# An antibody Fv against cyanophycinase

The target was cyanophycinase from Candidatus Aminicenantes bacterium RBG_13_59_9.

Target sequence (residues cited without a prefix): MEGLGFLKTAIIDQHFATRKRHNRLISLVAEHPRLLGIGIDEETAIVVGPDDQFEVIGNRNVIVYDASDATVTVTPAKAVGFHGMKMHVLLAGDRFDLERREAVR

Starting Fv (heavy chain H: and light chain L:, each numbered sequentially): VH: EVQLQQSGAELVRAGSSVKMSCKASGYTFTNLSINWVKQRPGQGLEWIGYINPLFDEIKYNEKFKGKTTLTVDKSSSTAYMQLRSLTSEDSAVYFCARGLGIGSPGLGAYWGQGTTLTVSS VL: DIQMTQTTSSLSASLGDRVTISCRASQDIYNFLNWYQQKPDGTVSLLIYYTNKLHSGVPSRFSGSGSGTDYSLTISNLEQEDIATYFCQQTGSSPGTFGGGTKLEIK

Predicted complex (target, then binder):
């Protein structure tokens, strides 16, 4: 899948400008609820440090979906539902801790 | 400390192929892309492509598609670049470089020392 | 492909000087502009990424600025070790393209 990458702790989707990419990432998080879903918009990047943190650079946002404490339901019709998924919308200068799954002040 | 150690200089005949290596240490090899860059005198620097070992993802500059093949050996933390059908225009210094992050492919944060390729007729 | 232009191919300056090297893109690159130093022995290292972010271990006398299509690298208090060629690179659009370089000499 173009622009899509799997890390041990996260699924990363680049060029996250299209609405179909949002739906794709959410569906992958439903299949792998222990992985973070990280969507990186156009003109935006993350810089990953040795401390399992990243900093956002660029002009748009990074979205983090965290379903680790969510209830995921799949219907017989294969529709997917979530209760309690966290979403972070990060801008340039924001930092995120991948291990703690929290924004860092 | 991040280190990228490249293979030694090559002298090869036109029409043949060459494969050069870039051995990485000091970081988790599978997490970040290895970029390749060509430098000819008077032509400046050209980005060739990258390979991300985690995703088995490869992206080429269109100019170098068909000329180059990028691979990795994860067990030895080594990236390789093969150039085929060599001509004198392939004579250059080739660098490998590791990025800092995701979303900005082509950024070279840590560079190898370069491999000089000379193609003879 | 986005063209990157460094109109000054070489310049000379004295120790302690403040030097500014310019780089222009053929279209907006959204601040994805990096600066590299290549020493005379061929060694390449990253100085600045994303217009003005200083890479780890780079002296603070290096700084970057710019936006849109116009970017610059400033070296304050020039030192002998700064003898090098300086390249800009955009990474906002694939393929990441480089400027032609600016060779800095100490007179």
């Amino acid at each position: 899948m173009e622009g899509l990458g799997f890390l041990k702790t996260a699924i990363i989707d680049q060029h996250f400008a299209t609405r179909k990419r949002h739906n794709r990432l959410i569906s992958l998080v439903a299949e792998h609820p222990r992985l973070l879903g990280i969507g990186i918009d156009e003109e935006t990047a993350i810089v990953v440090g040795p401390d399992d943190q990243f900093e956002v650079i660029g002009n748009r946002n990074v979205i983090v979906y965290d379903a680790s404490d969510a209830t995921v339901t799949v219907t017989p019709a294969k529709a997917v539902g979530f209760h309690g998924m966290k979403m972070h919308v990060l801008l340039a200068g924001d930092r995120f801790d991948l291990e703690r799954r929290e924004a860092v002040r | 400390e991040v280190q990228l150690q490249q293979s030694g200089a090559e002298l090869v005949r036109a029409g043949s192929s060459v494969k050069m290596s870039c051995k990485a240490s000091g970081y988790t090899f599978t997490n970040l892309s290895i970029n390749w860059v060509k430098q000819r005198p008077g032509q400046g620097l050209e980005w060739i492509g990258y390979i991300n070992p985690l995703f088995d993802e490869i992206k080429y500059n269109e100019k170098f598609k068909g000329k180059t093949t990028l691979t990795v050996d994860k067990s030895s933390s080594t990236a390789y670049m093969q150039l085929r059908s060599l001509t004198s225009e392939d004579s250059a210094v080739y660098f490998c470089a590791r990025g800092l992050g995701i979303g900005s492919p082509g950024l070279g944060a840590y560079w190898g020392q370069g491999t000089t390729l000379t193609v003879s007729s | 492909d986005i063209q990157m232009t460094q109109t000054t191919s070489s310049l000379s300056a004295s120790l302690g000087d403040r030097v500014t090297i310019s780089c222009r893109a053929s279209q907006d690159i959204y601040n994805f502009l990096n600066w590299y130093q290549q020493k005379p022995d061929g060694t390449v290292s990253l100085l600045i990424y994303y217009t003005n972010k200083l890479h780890s271990g780079v002296p603070s006398r290096f700084s970057g600025s710019g936006s849109g299509t116009d970017y610059s690298l400033t070296i304050s208090n020039l030192e002998q070790e700064d003898i090098a060629t300086y390249f800009c690179q955009q990474t906002g659009s694939s393929p990441g393209t480089f400027g032609g370089g600016t060779k800095l000499e100490i007179k």

Every structure and effect on binding described here was computed rather than measured.

## Trial 1: H:G101A

H:G101 in CDR-H3 only grazed target I46, V47 and V48. Alanine here was predicted to strengthen binding, and the variant became the baseline. H:A101 lay lightly against A45, I46 and V47, while H:F55 gained contact with I12. The methyl group may have filled a small gap or steadied the loop.

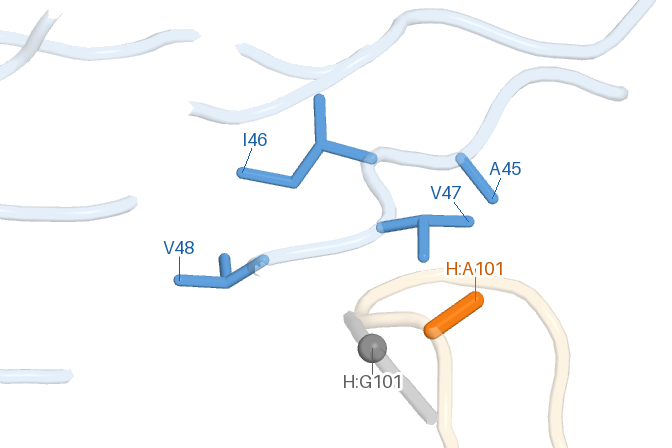
H:G101A, with the old side chain gray, the new one orange and target A45, I46, V47 and V48 blue. These views use one predicted model apiece and draw its polar contacts as dashes; the description keeps to bonds found in a majority of the models.

## Trial 2: L:S93K

L:S93 in CDR-L3 had no lasting contact with the target. L:S93K appeared to have no effect on predicted binding and was not kept. The lysine found no partner either, which probably explained the indifference.

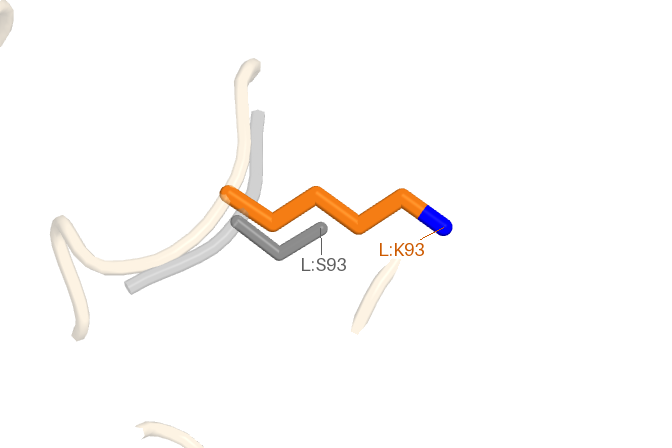
L:S93K, with no target residue near enough to draw.

## Trial 3: H:L100W, H:I102R and L:K53V

In CDR-H3, H:L100 rested on V47, while H:I102 met I12, I40 and I46 and shared a backbone hydrogen bond with I46. L:K53 in CDR-L2 formed a salt bridge with E55. When introduced together, the substitutions severely impaired predicted binding, and the baseline stood. The complex could not be modelled reliably. Placing a charged arginine among isoleucines was a plausible cause, though inseparable from the bulkier tryptophan and the removal of the lysine.

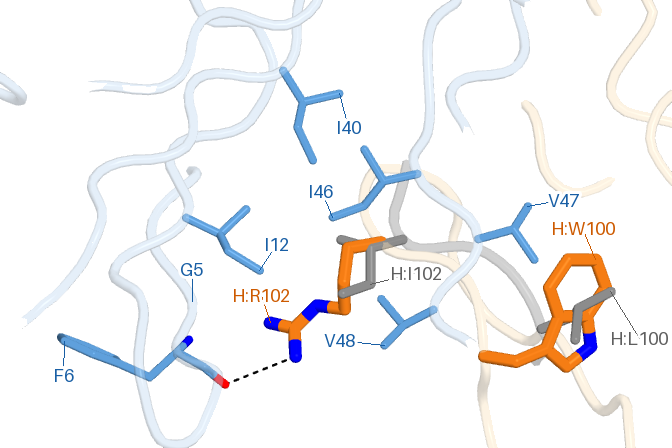
H:I102R and H:L100W with target F6, I12, I40, I46, V47 and V48.

## Trial 4: H:N31D, L:F32W and L:G96A

H:N31 in CDR-H1 touched target L7, L:F32 in CDR-L1 covered E43, I57 and G58, and L:G96 in CDR-L3 had no regular partner. After these substitutions, the binder was predicted to hold the target more tightly, and all were carried forward. H:D31 still touched L7 and H:N31's replacement added no new partner, while L:A96 remained unengaged. L:W32 extended its coverage to T44 and A45. Nearby, L:Y49 reached I57 and L:Y50 hydrogen-bonded to N59, while L:Y30 loosened from N59. The broader indole plausibly helped, although this trial did not isolate it.

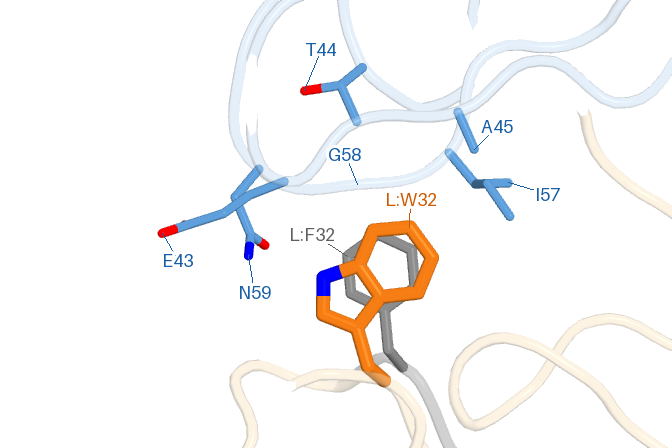
L:F32W with target E43, T44, A45, I57, G58 and N59.

## Trial 5: H:A101I

H:A101 sat against V47. Isoleucine in its place greatly weakened computed binding, so alanine stayed. H:I101 touched A45 as well as V47, H:I102 reached F6 and Q14, and the H:G103 backbone bonded to Q14. However, H:L54 lost G5, and H:F55 lost G3 and L4. The branched side chain may have been too large, reseating CDR-H3 at the expense of CDR-H2.

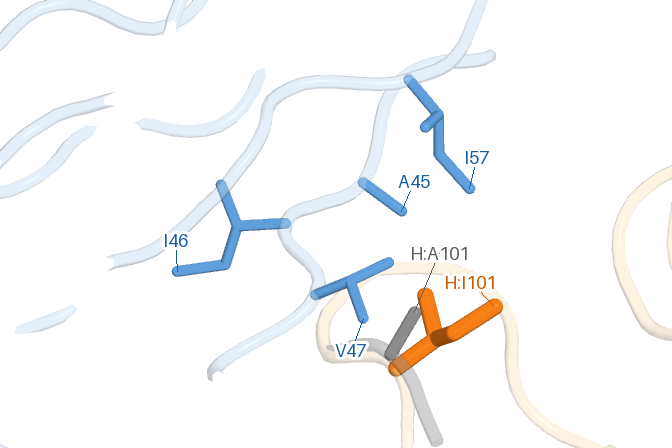
H:A101I with target A45, I46, V47 and I57.

## Trial 6: H:D31E, H:L54W and L:Y50L

H:D31 touched target L7, and H:L54 in CDR-H2 touched G5 and L7. L:Y50 in CDR-L2 lay over I57 and G58, hydrogen-bonding to the G58 backbone and to N59. The combination appeared to impair predicted binding severely and was discarded. No dependable structure emerged. Leucine could not supply the tyrosine's side-chain hydrogen bonding, and the larger heavy-chain residues may have crowded the target's N-terminal segment.

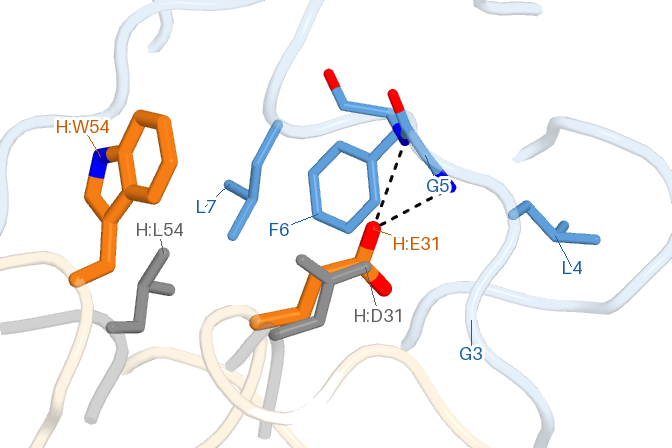
H:D31E and H:L54W with target G3, L4, G5, F6 and L7.

## Trial 7: H:F55I, H:L100A and L:Y30I

H:F55 in CDR-H2 spanned target G3, L4, G5, I12 and Q14. H:L100 rested on V47, and L:Y30 in CDR-L1 brushed N59. Once introduced, the substitutions sharply reduced predicted binding, and none was kept. The binder shifted: H:I55 retained only Q14, H:A100 scarcely reached V47, and H:L54 lost L7. Although L:I30 settled against N59, this probably could not offset the smaller hydrophobic surface of the heavy chain.

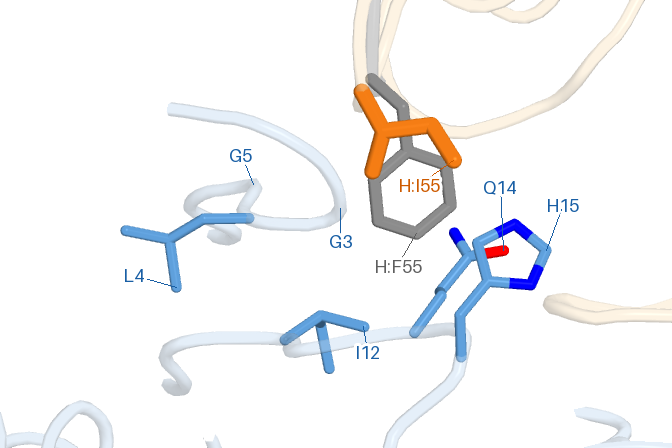
H:F55I with target G3, L4, G5, I12 and Q14.

## Trial 8: H:L54I, H:I102L and L:K53F

H:L54 contacted target G5 and L7, H:I102 contacted I40 and I46, and L:K53 paired with E55. After the substitutions, the modelled binder held on more loosely than the baseline, which was retained. H:I54 lost L7, and H:L102 lost I40 while keeping its contact and backbone bond with I46. L:F53 lay against E55 and I57 with no charge to offer. Either the altered branching or the missing salt bridge could have been responsible.

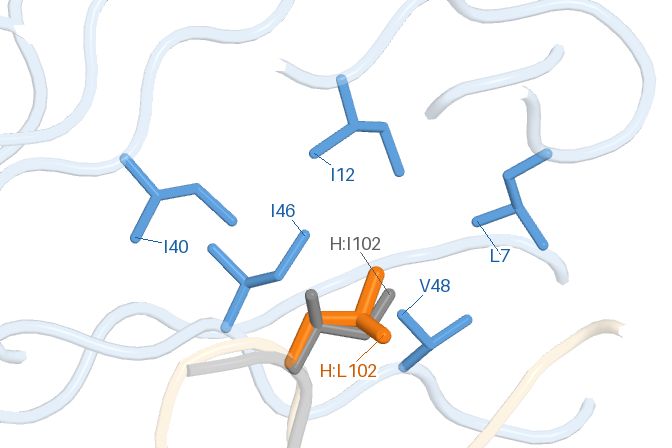
H:I102L with target L7, I12, I40, I46 and V48.

## Trial 9: H:L54M, H:E57R and L:Y49F

In CDR-H2, H:L54 met target G5 and L7, and H:E57 skimmed Q14. Framework residue L:Y49 leaned on V47 and I57. This set weakened predicted binding and was dropped. H:M54 added I12, H:R57 grazed target H15, and L:F49 kept the tyrosine's partners. The contacts did not explain the loss.

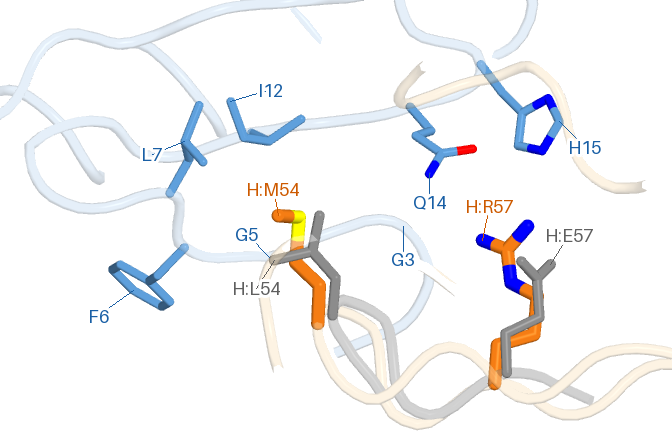
H:L54M and H:E57R with target G5, L7, I12, Q14 and H15.

## Trial 10: H:F55L, H:L100R and L:Y30W

H:F55 covered G3 through G5, I12 and Q14, H:L100 touched V47, and L:Y30 just reached N59. The substitutions appeared to impair computed binding, leaving the baseline unchanged. H:R100 kept V47 and bonded to the V48 backbone, and L:W30 lay against N59. But H:L55 lost target L4 and G5, H:L54 lost L7, and L:Y50 lost its bond to N59. These losses seemingly outweighed the gains.

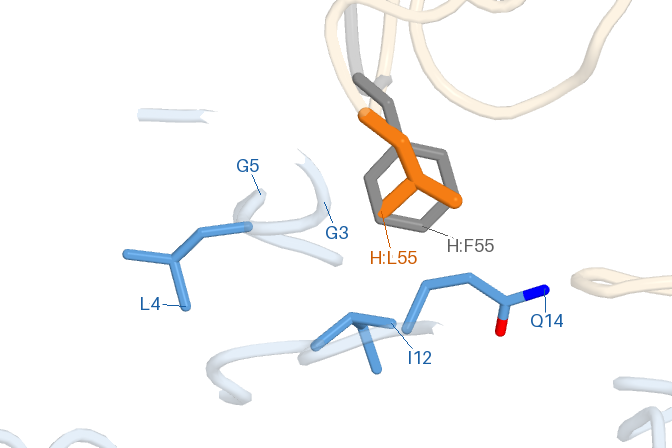
H:F55L with target G3, L4, G5, I12 and Q14.

## Trial 11: H:S104A, L:Y30R and L:G92L

H:S104 in CDR-H3 and L:Y30 made only glancing contact with A45 and N59, respectively, and L:G92 in CDR-L3 had no stable partner. When introduced into the binder, the substitutions improved predicted binding and gave a new baseline. L:R30 formed a salt bridge with E43, L:L92 pressed against the same glutamate, and H:A104 remained marginal. In CDR-H1, H:T28 gained G5 and a bond to the G3 backbone, and H:T30 took over target L7 from H:D31, while CDR-H2 gave up contacts with G3 and G5. Complementing E43 in both charge and shape was the likeliest benefit, though no substitution was tested alone.

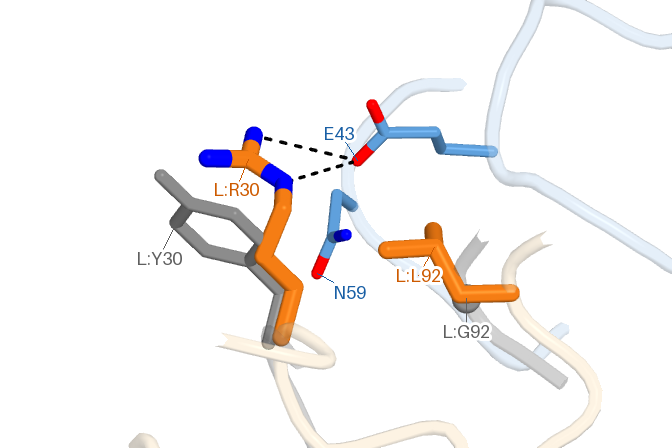
L:Y30R and L:G92L with target E43 and N59.

## Trial 12: H:F55G, H:I102V and L:L92G

H:F55 now touched I12 and Q14, H:I102 nestled among F6, I12, I40, I46 and V48, and L:L92 flanked E43. After these truncations, the binder was predicted to hold on far more loosely, and the baseline stood. Neither glycine maintained contact. H:V102 kept its backbone bond and gained Q14 but lost F6 and V48, and the H:T28 and H:T30 contacts disappeared. Removing nonpolar surface at several sites probably accounted for the decline.

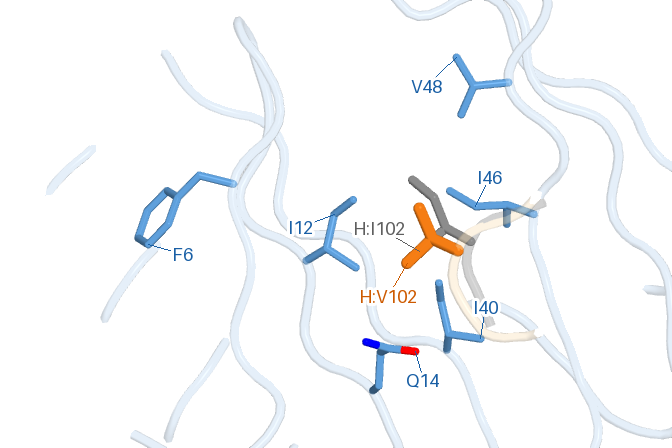
H:I102V with target F6, I12, Q14, I40, I46 and V48.

## Trial 13: H:L32Y

H:L32 in CDR-H1 rested against V48. Tyrosine here left predicted binding essentially as it was and was not adopted. H:Y32 only brushed V48, and the H:T28 and H:T30 contacts were lost, but H:D31, H:L54 and H:F55 regained target L7, G5 and G3, respectively. These alternative ways of holding the N-terminal segment may have been roughly equivalent.

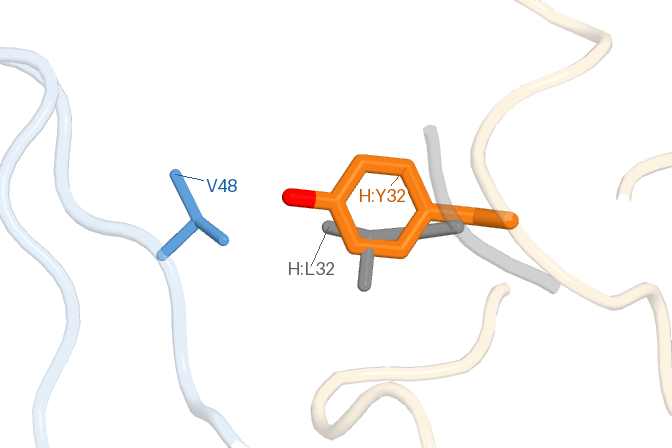
H:L32Y with target V48.

## Trial 14: H:A101Y, H:I102V and L:Y50S

H:A101 touched V47, H:I102 occupied its hydrophobic cluster, and L:Y50 covered I57 and G58 while bonding to N59. The combination appeared to impair modelled binding greatly and was set aside. H:Y101 spread over A45, V47 and I57, but H:V102 retained only I46, and L:S50 hardly reached I57. The N-terminal contacts rearranged as in trial 13. Bulk at H:101 may again have displaced the loop, compounding the losses from the smaller side chains.

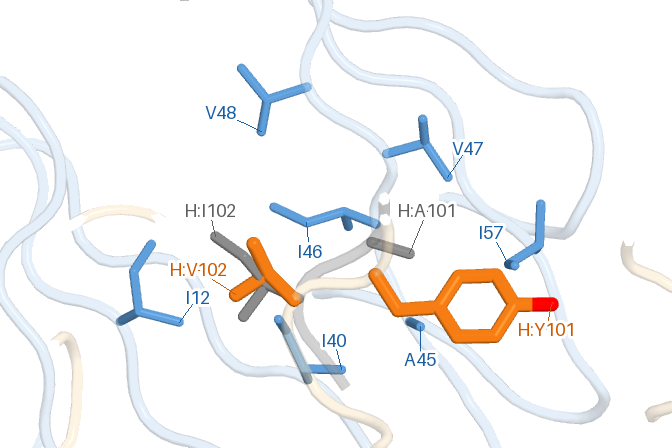
H:I102V and H:A101Y with target I12, I40, A45, I46, V47 and I57.

## Trial 15: L:W32F

L:W32 covered E43, T44, A45, I57 and G58. When introduced alone, the reversion to phenylalanine impaired predicted binding, so tryptophan stayed. L:F32 kept only E43 and G58, and a new bond from the H:G103 backbone to Q14 did not compensate. This isolated a contribution from the tryptophan, most likely through its wider ring surface.

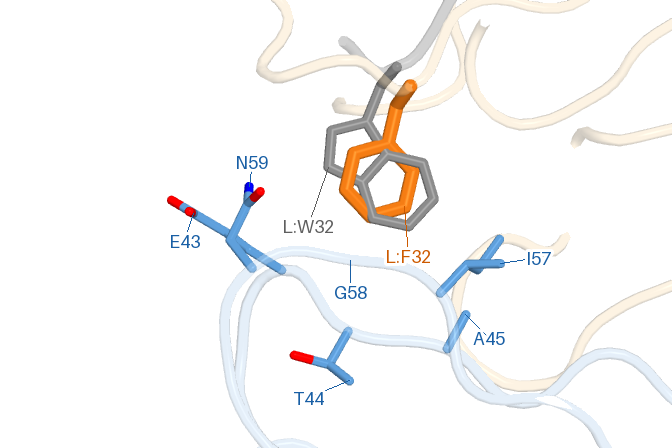
L:W32F with target E43, T44, A45, I57 and G58.

## The final design

The best design came from trial 11 and was predicted to bind far better than the start. It carried H:N31D, H:G101A, H:S104A, L:Y30R, L:F32W, L:G92L and L:G96A.

Final Fv: VH: EVQLQQSGAELVRAGSSVKMSCKASGYTFTDLSINWVKQRPGQGLEWIGYINPLFDEIKYNEKFKGKTTLTVDKSSSTAYMQLRSLTSEDSAVYFCARGLAIGAPGLGAYWGQGTTLTVSS VL: DIQMTQTTSSLSASLGDRVTISCRASQDIRNWLNWYQQKPDGTVSLLIYYTNKLHSGVPSRFSGSGSGTDYSLTISNLEQEDIATYFCQQTLSSPATFGGGTKLEIK

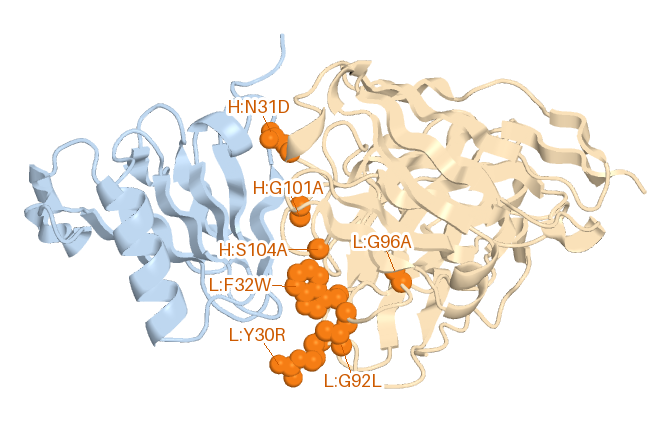
The whole final complex, with the target pale blue, the binder pale orange and side chains that differ from the start as orange spheres.

## What the predictions favored

The modelled interface centered on CDR-H3, where H:L100 and H:I102 paired their backbones with V48 and I46 of a hydrophobic target strand. The predictions favored leucine at H:100 over V47, alanine rather than glycine or isoleucine at H:101, and isoleucine at H:102 among F6, I12, I40, I46 and V48. Alongside, H:L54 covered target L7 and the aromatic H:F55 covered I12 and Q14, while CDR-H1 held the N-terminal segment more adaptably.

On the light chain, they favored broad aromatics around I57 and G58, namely L:W32, L:Y49 and the hydrogen-bonding L:Y50. Positive charges met the flanking glutamates, with L:K53 at E55 and L:R30 at E43, supported by L:L92.

Predicted binding fell in designs that enlarged H:101, charged or reshaped H:102, replaced the leucines at H:54 or H:100, removed the rings at H:55 or L:50, shrank the ring at L:32, or gave up the E55 salt bridge. Only the preferences at H:101 and L:32 rested on single substitutions; the others were inferred from combinations.